The starting design is a nanobody (VHH) directed at a pentapeptide repeat-containing protein from Neosynechococcus sphagnicola.

Starting design: QVQLVESGGGSVQAGGSLRLSCAASGTGDILYYMGWFRQAPGKEREGVAALNVLSGKTYYADSVKGRFTVSLDNAKNTVYLQMNSLKPEDTALYYCAAERLSSRRRGFLENPDYWGQGTQVTVSA

Target: MLERYAAGERDFSRQQLSGINLSGANLRGAKLAISDLSAADLSYADLRGSDLSGANLNRAKLSQANLQGANLKTANFEGAVLRGANLSQTNLSWATLKAANLFEATLAGAILFETKLSMAVLPDGTCLD

Modelled complex:
């Protein structure tokens, strides 16, 4: 995947990428819509301006990932670890963050319309029920 | 660490309209409610209108229902209060208020986390 990205490929939509190690990867502007990234390691990845709409990120590791301006509509982040992630200016409409860990994440300008947040850890460390 | 900045207050004759704005800025606290309170001279502060930031559901005091409309621009984190058919009884200092999701309480904003400085609305007969 990363070799294809380095060669200029950007469309990785509807891919089976469960458990993939993409830690620290440059994936700016990557199209990952509806891809299975469950349990993927995206810690420290650069995902600015990417399209992750409808993607499965269940239990993915996204600590310190930069998602600024990403399209996250309808994405599944259930149980994902987003500690210190940059979610500013993202569209999280209809996404689920159930039981996600958002401790120290930034959300300035994020759209949270109909976003599910039950049992999430909020940026200030508060746990929702 | 959210700051609320109101604008749009002023003087108007009875029957007129005003639109108040409240921009929320600052760090990435997730807001649960944003809304408007008012306090007339010699009276207690009262809730006017509020909305749930996550659901978009709106709430109004009986005294303003049908005349006032609260709305939200999610992309700008700005809540508006459209005030139509204004009456002299609507004369008050209007405050924007917000409640964090982490400190949420049931119902209207009972103990908001953040307050604006207020904007004066004066309705003359």
């Amino acid at each position: 995947m990363l070799e294809r990205y380095a060669a200029g490929e950007r469309d990785f939509s509807r891919q089976q990428l469960s458990g993939i190690n993409l830690s620290g990867a440059n994936l700016r502007g990557a199209k990952l819509a509806i891809s299975d990234l469950s349990a993927a390691d995206l810690s420290y990845a650069d995902l600015r301006g990417s399209d992750l709409s409808g993607a499965n990120l269940n239990r993915a590791k996204l600590s310190q990932a930069n998602l600024q301006g990403a399209n996250l509509k309808t994405a599944n982040f259930e149980g994902a670890v987003l500690r210190g992630a940059n979610l500013s200016q993202t569209n999280l409409s209809w996404a689920t963050l159930k039981a996600a860990n958002l401790f120290e994440a930034t959300l300035a300008g994020a759209i949270l319309f109909e976003t599910k947040l039950s049992m999430a850890v909020l940026p200030d460390g508060t746990c929702l029920d | 660490q959210v700051q609320l900045v109101e604008s749009g207050g002023g003087s108007v004759q009875a029957g007129g309209s005003l639109r108040l704005s409240c921009a929320a800025s600052g760090t990435g606290d997730i807001l649960y409610y944003m809304g408007w309170f008012r306090q007339a001279p010699g009276k207690e502060r009262e809730g006017v209108a509020a909305l749930n930031v996550l659901s978009g559901k709106t709430y109004y005091a009986d005294s303003v229902k049908g005349r006032f409309t609260v709305s939200l621009d999610n992309a700008k984190n700005t809540v508006y209060l459209q005030m139509n058919s204004l009456k002299p009884e609507d004369t008050a200092l209007y405050y924007c208020a917000a409640e964090r999701l982490s400190s949420r309480r049931r119902g209207f904003l009972e103990n908001p986390d953040y307050w604006g400085q207020g904007t004066q609305v004066t309705v003359s007969a």

All structures and outcomes here are computed rather than measured, so real binding may differ. Residues are numbered sequentially along each chain, not by an antibody scheme.

The binder sits against loops in the target's C-terminal region. In CDR1, Ile30 rests on target Leu107 and Leu112, while Asp29 lies near the like-charged target Asp124. In CDR2, Leu54 shares a backbone hydrogen bond with target Glu114, and framework Asn74 leans on target Ile111. In CDR3, Leu101 nestles against target Leu122 and Leu128, and Ser102 hydrogen-bonds to target Asp124 and touches Thr126. Binder Arg100 and Arg104 form salt bridges with target Asp124 and Asp129, respectively.

Each mutant is made from the best binder so far, called the template.

## Mutant 1

Problem: How would you describe the impact of S55T/R100L/L101Y on binding?

Solution: Negative, the prediction suggests, so the template stands. The mutant cannot be placed reliably on the target. Leucine cannot keep Arg100's salt bridge to target Asp124, and tyrosine may fit poorly against target Leu122 and Leu128, but no one edit can be blamed.

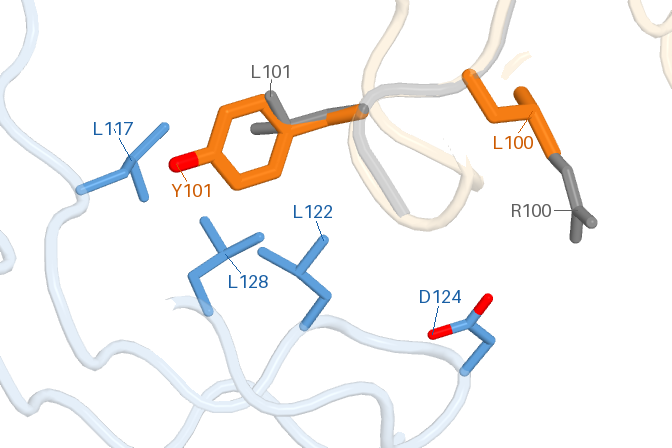
L101Y and R100L overlaid on the template's pose near target Leu122, Asp124 and Leu128, with old side chains gray, new ones orange and target residues blue. Each close-up shows one of several predicted models, with close polar atoms joined by dashes; the text goes by what most predictions agree on, which may be fewer bonds.

## Mutant 2

Problem: Does I30F/S102N/R104F favour binding or disfavour it?

Solution: It is predicted to disfavour it, and the edits are dropped. No dependable pose emerges. Phenylalanine cannot replace Arg104's pairing with target Asp129, and the other edits enlarge side chains already touching the target. Any of these could contribute.

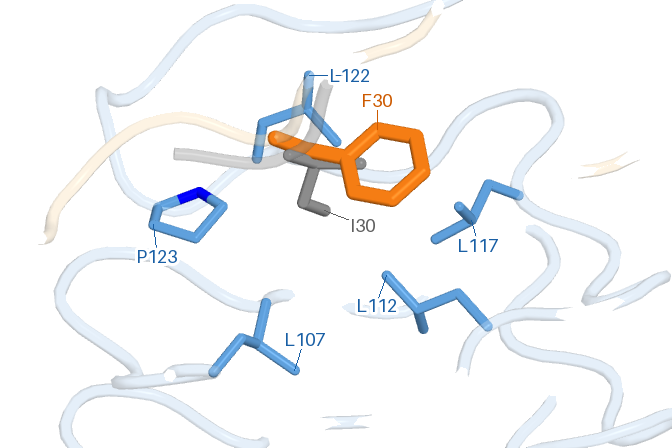
I30F overlaid on the template's pose beside target Leu107, Leu112 and Pro123.

## Mutant 3

Problem: Will S102N let the binder engage the target more strongly?

Solution: No, less strongly by prediction, so serine stays. Its small hydroxyl group bonds to target Asp124, close to Thr126. Asparagine's longer amide may not suit that spacing, although the mutant's placement is too uncertain to confirm this.

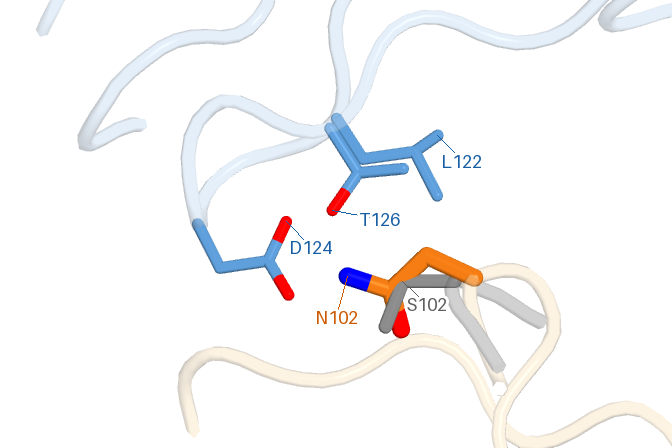
S102N overlaid on the template's pose beside target Asp124 and Thr126.

## Mutant 4

Problem: Does the R104S mutant retain, exceed or fall short of the template's binding?

Solution: It is expected to fall short and is set aside. Binder Arg104 pairs with target Asp129, whereas the mutant has no well-defined pose. Serine is short and uncharged, so loss of that salt bridge is the likely cause.

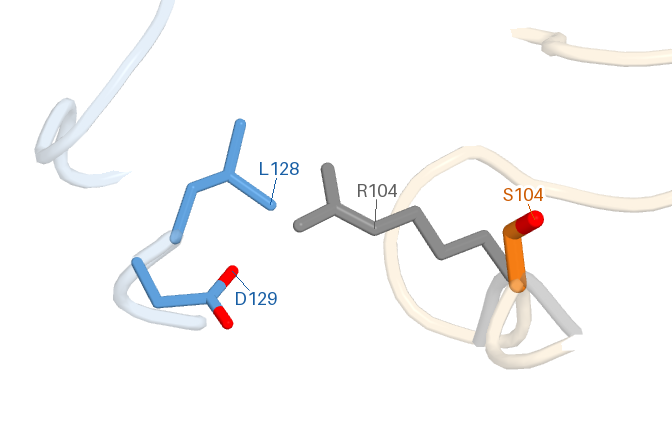
R104S overlaid on the template's pose beside target Leu128 and Asp129.

## Mutant 5

Problem: Can L54F be regarded as beneficial for engagement of the target?

Solution: Yes, it is predicted to be beneficial, and Phe54 enters the template. The backbone bond to target Glu114 survives, and the ring now lies against target Leu112, Thr115 and Leu117, probably burying more nonpolar surface than leucine does. Binder Ala75 also gains a hydrogen bond from its backbone to target Gln89.

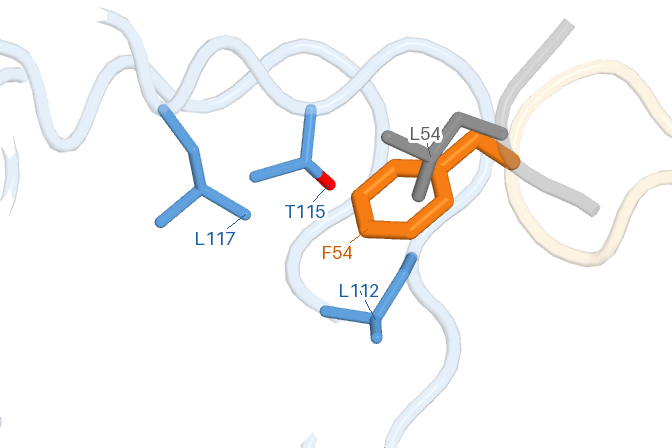
L54F with target Leu112, Thr115 and Leu117.

## Mutant 6

Problem: How would you describe the impact of S55R/G56K/L101R on binding?

Solution: Strongly negative in the prediction, and nothing is kept. Binder Ser55 and Gly56 only graze the target around Phe113, while Leu101 makes hydrophobic contact with target leucines. Putting a charge against those leucines is plausibly costly, but the mutant has no trustworthy pose and the edits' effects cannot be separated.

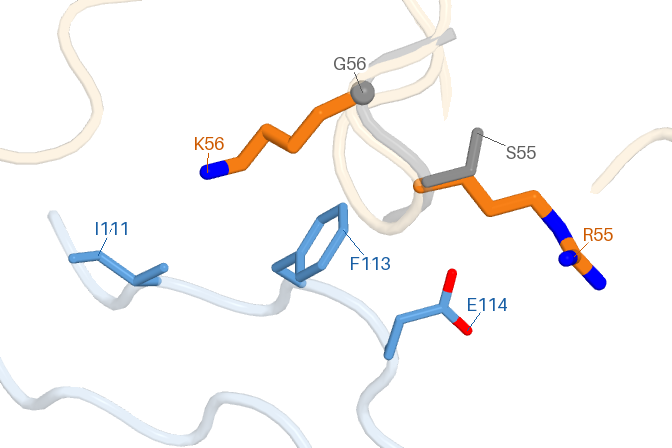
S55R and G56K overlaid on the template's pose near target Ile111, Phe113 and Glu114.

## Mutant 7

Problem: Does G28Y/L101F/S102N favour binding or disfavour it?

Solution: It heavily disfavours modelled binding, so the template is unchanged. Binder Gly28 and Ser102 both bond to target Asp124, and Leu101 meets target Leu122 and Leu128, but where their replacements sit is unresolved. S102N is a suspect, given its effect alone, though either new ring could add to the loss.

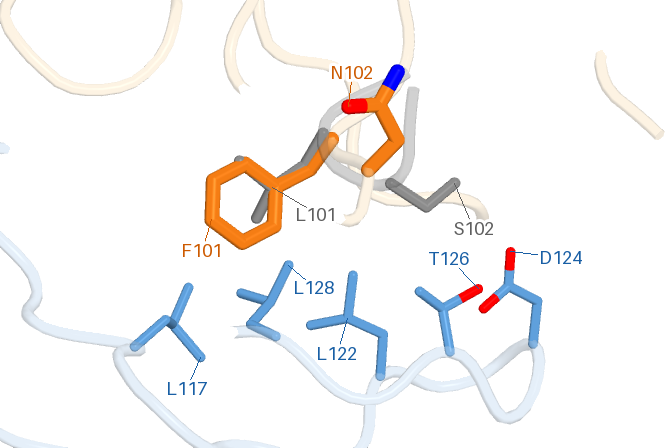
L101F and S102N overlaid on the template's pose near target Leu122, Asp124, Thr126 and Leu128.

## Mutant 8

Problem: Will G56W let the binder engage the target more strongly?

Solution: Yes, far more strongly by prediction, and Trp56 joins Phe54 in the template. Glycine, with no side chain, merely brushes target Phe113. Tryptophan's broad indole covers both Ile111 and Phe113, apparently making use of a hydrophobic patch that glycine leaves open.

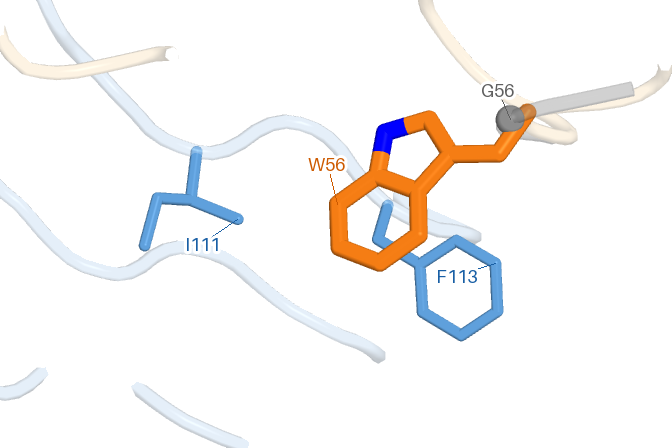
G56W with target Ile111 and Phe113.

## Mutant 9

Problem: Does the L101G mutant retain, exceed or fall short of the template's binding?

Solution: It is predicted to fall far short, so Leu101 remains. Glycine removes the side chain that meets target Leu122 and Leu128, and the binder no longer finds a convincing position. This suggests a hydrophobic anchor, though glycine may also make CDR3 too flexible.

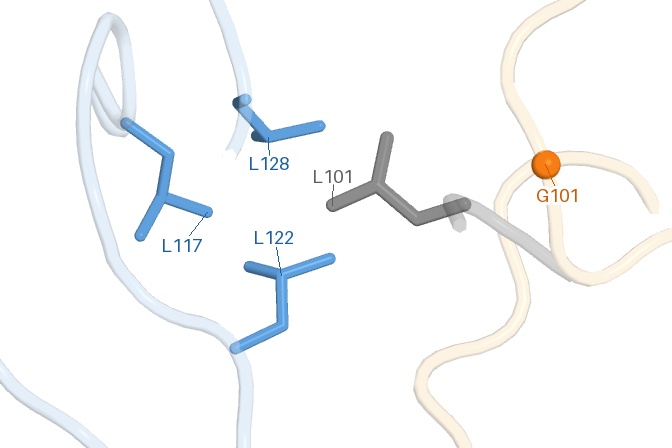
L101G overlaid on the template's pose beside target Leu117, Leu122 and Leu128.

## Mutant 10

Problem: Can G28Y be regarded as beneficial for engagement of the target?

Solution: No, its computed effect is negligible, and the template stays as it is. Glycine skims target Pro123 and Asp124, while tyrosine lies against target Glu104 and Pro123 and shares a backbone hydrogen bond with Asp124. These added contacts leave the lack of gain unexplained.

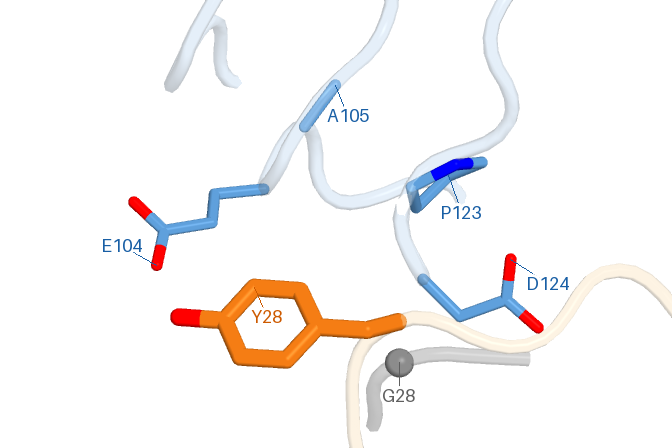
G28Y with target Glu104, Ala105, Pro123 and Asp124.

## Mutant 11

Problem: How would you describe the impact of G28Y/D29T/S103R on binding?

Solution: Strongly positive in the prediction, and all three edits pass into the template. Binder Tyr28 spreads over target Glu104, Ala105, Pro123 and Asp124, with a backbone bond to the last. Thr29 makes no lasting contact but removes a negative charge near target Asp124. Unlike the serine it replaces, Arg103 reaches the target, running along Cys127, Leu128 and Asp129 and bonding to the Cys127 backbone.

Elsewhere, binder Asn77 gains a hydrogen bond to the backbone of target Gly109, and binder Ser102 lets go of Asp124 and Thr126. Since G28Y alone changes little, the gain probably needs the relief of charge repulsion, the new arginine or both, perhaps helped by the tyrosine.

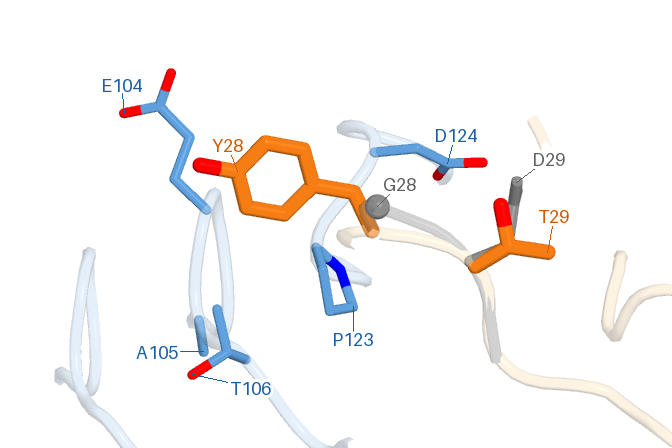
G28Y and D29T with target Glu104, Ala105, Pro123 and Asp124.

## Mutant 12

Problem: Does W56G favour binding or disfavour it?

Solution: It is expected to disfavour it greatly, so Trp56 is kept. Returning to glycine gives up the ring's contact with target Ile111 and Phe113 and puts nothing in its place. This mirrors Mutant 8 and suggests the patch still matters after the changes in CDR1 and CDR3.

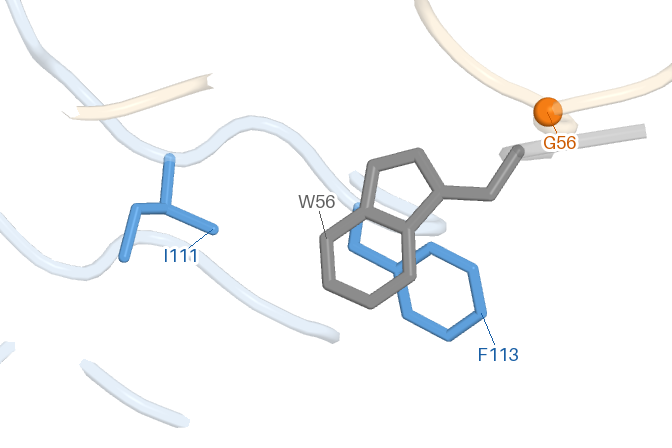
W56G with target Ile111 and Phe113.

## Mutant 13

Problem: Will S55T let the binder engage the target more strongly?

Solution: No, about as strongly by prediction, and Ser55 stays. Both side chains make only glancing contact with target Phe113 and Glu114, so the extra methyl seems to have little to do. Binder Arg103 loses its packing against target Cys127 without evident cost.

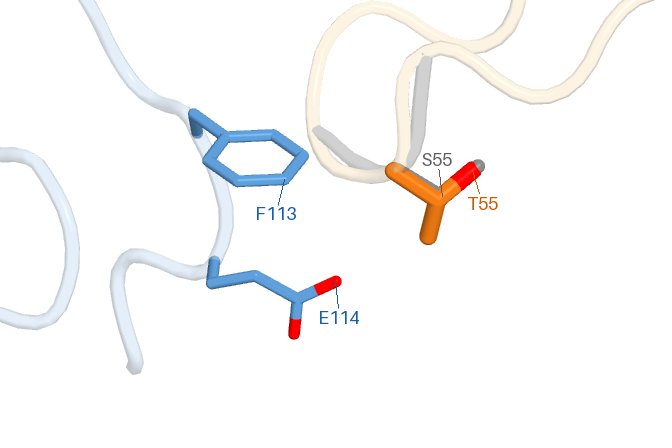
S55T with target Phe113 and Glu114.

## Mutant 14

Problem: Does the F54Y mutant retain, exceed or fall short of the template's binding?

Solution: Its modelled binding falls far short, so Phe54 remains. Tyrosine keeps the contacts with target Leu112 and Leu117 and the backbone bond to Glu114, but loses Thr115. Binder Arg103 also stops resting on target Cys127 and Leu128. The added hydroxyl may be hard to accommodate on this largely nonpolar surface, since burying a polar group without a partner costs energy.

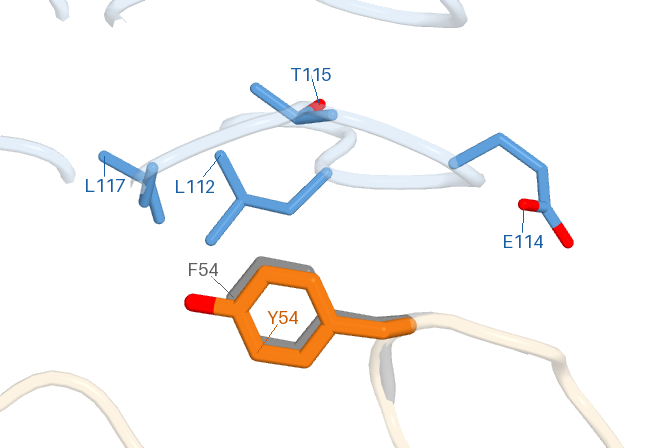
F54Y with target Leu112, Glu114, Thr115 and Leu117.

## Mutant 15

Problem: Can L101M be regarded as beneficial for engagement of the target?

Solution: No, it is predicted to be inconsequential, and leucine is retained. Methionine, also nonpolar and similar in size, holds target Leu122 and Leu128 and reaches Leu117 too. Binder Arg103 meanwhile loses its packing against target Cys127 and Leu128, so gain and loss may cancel.

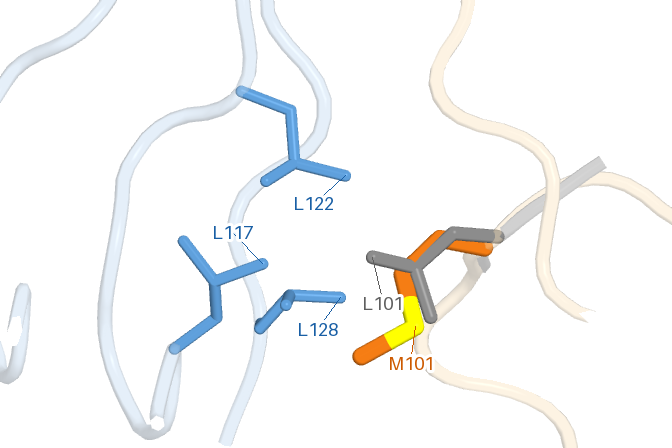
L101M with target Leu117, Leu122 and Leu128.

## Mutant 16

Problem: How would you describe the impact of Y28N/W56L/L101F on binding?

Solution: Strongly negative, as computed, and the edits are discarded. Smaller side chains replace the rings over target Pro123 and Phe113, while a bulkier one replaces the binder's anchoring leucine. Lost coverage and crowding are both plausible, but no reliable pose is available to tell them apart.

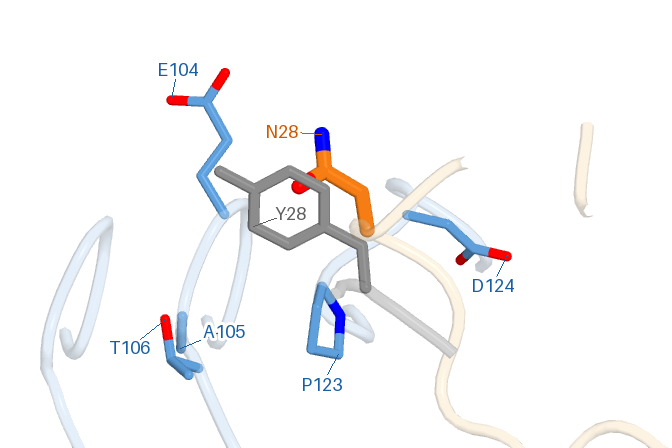
Y28N with target Glu104, Ala105, Pro123 and Asp124.

## Mutant 17

Problem: Does Y28G/F54L/W56G favour binding or disfavour it?

Solution: It sharply disfavours predicted binding, and the template holds. The glycines only skim the target, and Leu54 keeps target Leu112 and the Glu114 backbone bond but loses Thr115 and Leu117. The hydrogen bonds from binder Ala75 and Asn77 vanish too, suggesting that the rings, as a group, help seat the framework.

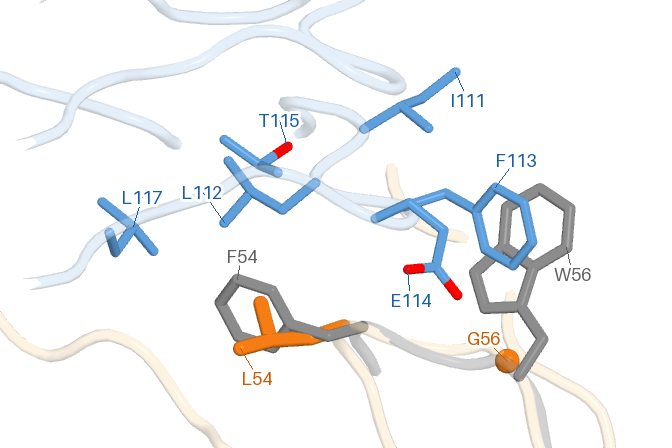
F54L and W56G with target Ile111, Leu112, Phe113, Thr115 and Leu117.

## The resulting design

The best design is Mutant 11, which carries G28Y/D29T/L54F/G56W/S103R relative to the start. It is predicted to bind far better than the starting design, with a confidently modelled interface.

Its sequence: QVQLVESGGGSVQAGGSLRLSCAASGTYTILYYMGWFRQAPGKEREGVAALNVFSWKTYYADSVKGRFTVSLDNAKNTVYLQMNSLKPEDTALYYCAAERLSRRRRGFLENPDYWGQGTQVTVSA

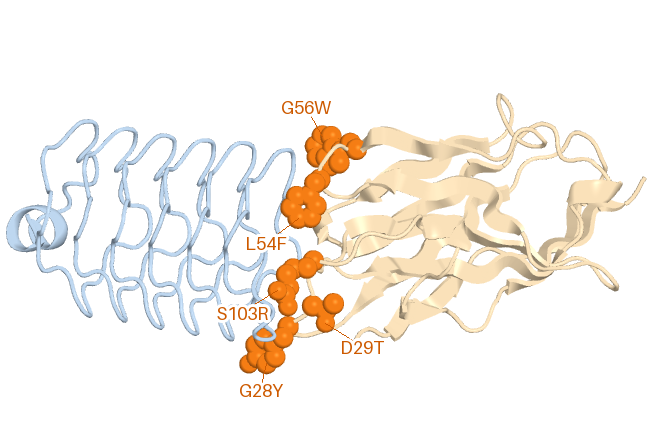
The whole final complex, with the target pale blue, the binder pale orange and side chains that differ from the start as orange spheres.

## What this target wants

The predictions favour hydrophobic coverage from three binder positions. Position 54 does best with phenylalanine against target Leu112, Thr115 and Leu117, and position 56 with tryptophan over target Ile111 and Phe113. Position 101 suits leucine or methionine against target Leu122 and Leu128.

Around this core the target is acidic, and the predictions favour binder Tyr28, Thr29 and Arg103 as a set: a ring over target Pro123, no negative charge beside Asp124, and a long basic side chain along the target's C-terminal end. Binder Ile30 and framework Asn74, Ala75 and Asn77 add supporting contacts, while position 55 accepts serine or threonine.

The predictions argue against tyrosine at binder position 54 and glycine at 56 or 101. Aromatic or charged residues at 101 also look risky, though they appear only alongside other edits. S102N and R104S each weaken the starting design's modelled binding, so Ser102 and Arg104 are safer kept, even though neither is a main contact in the final complex.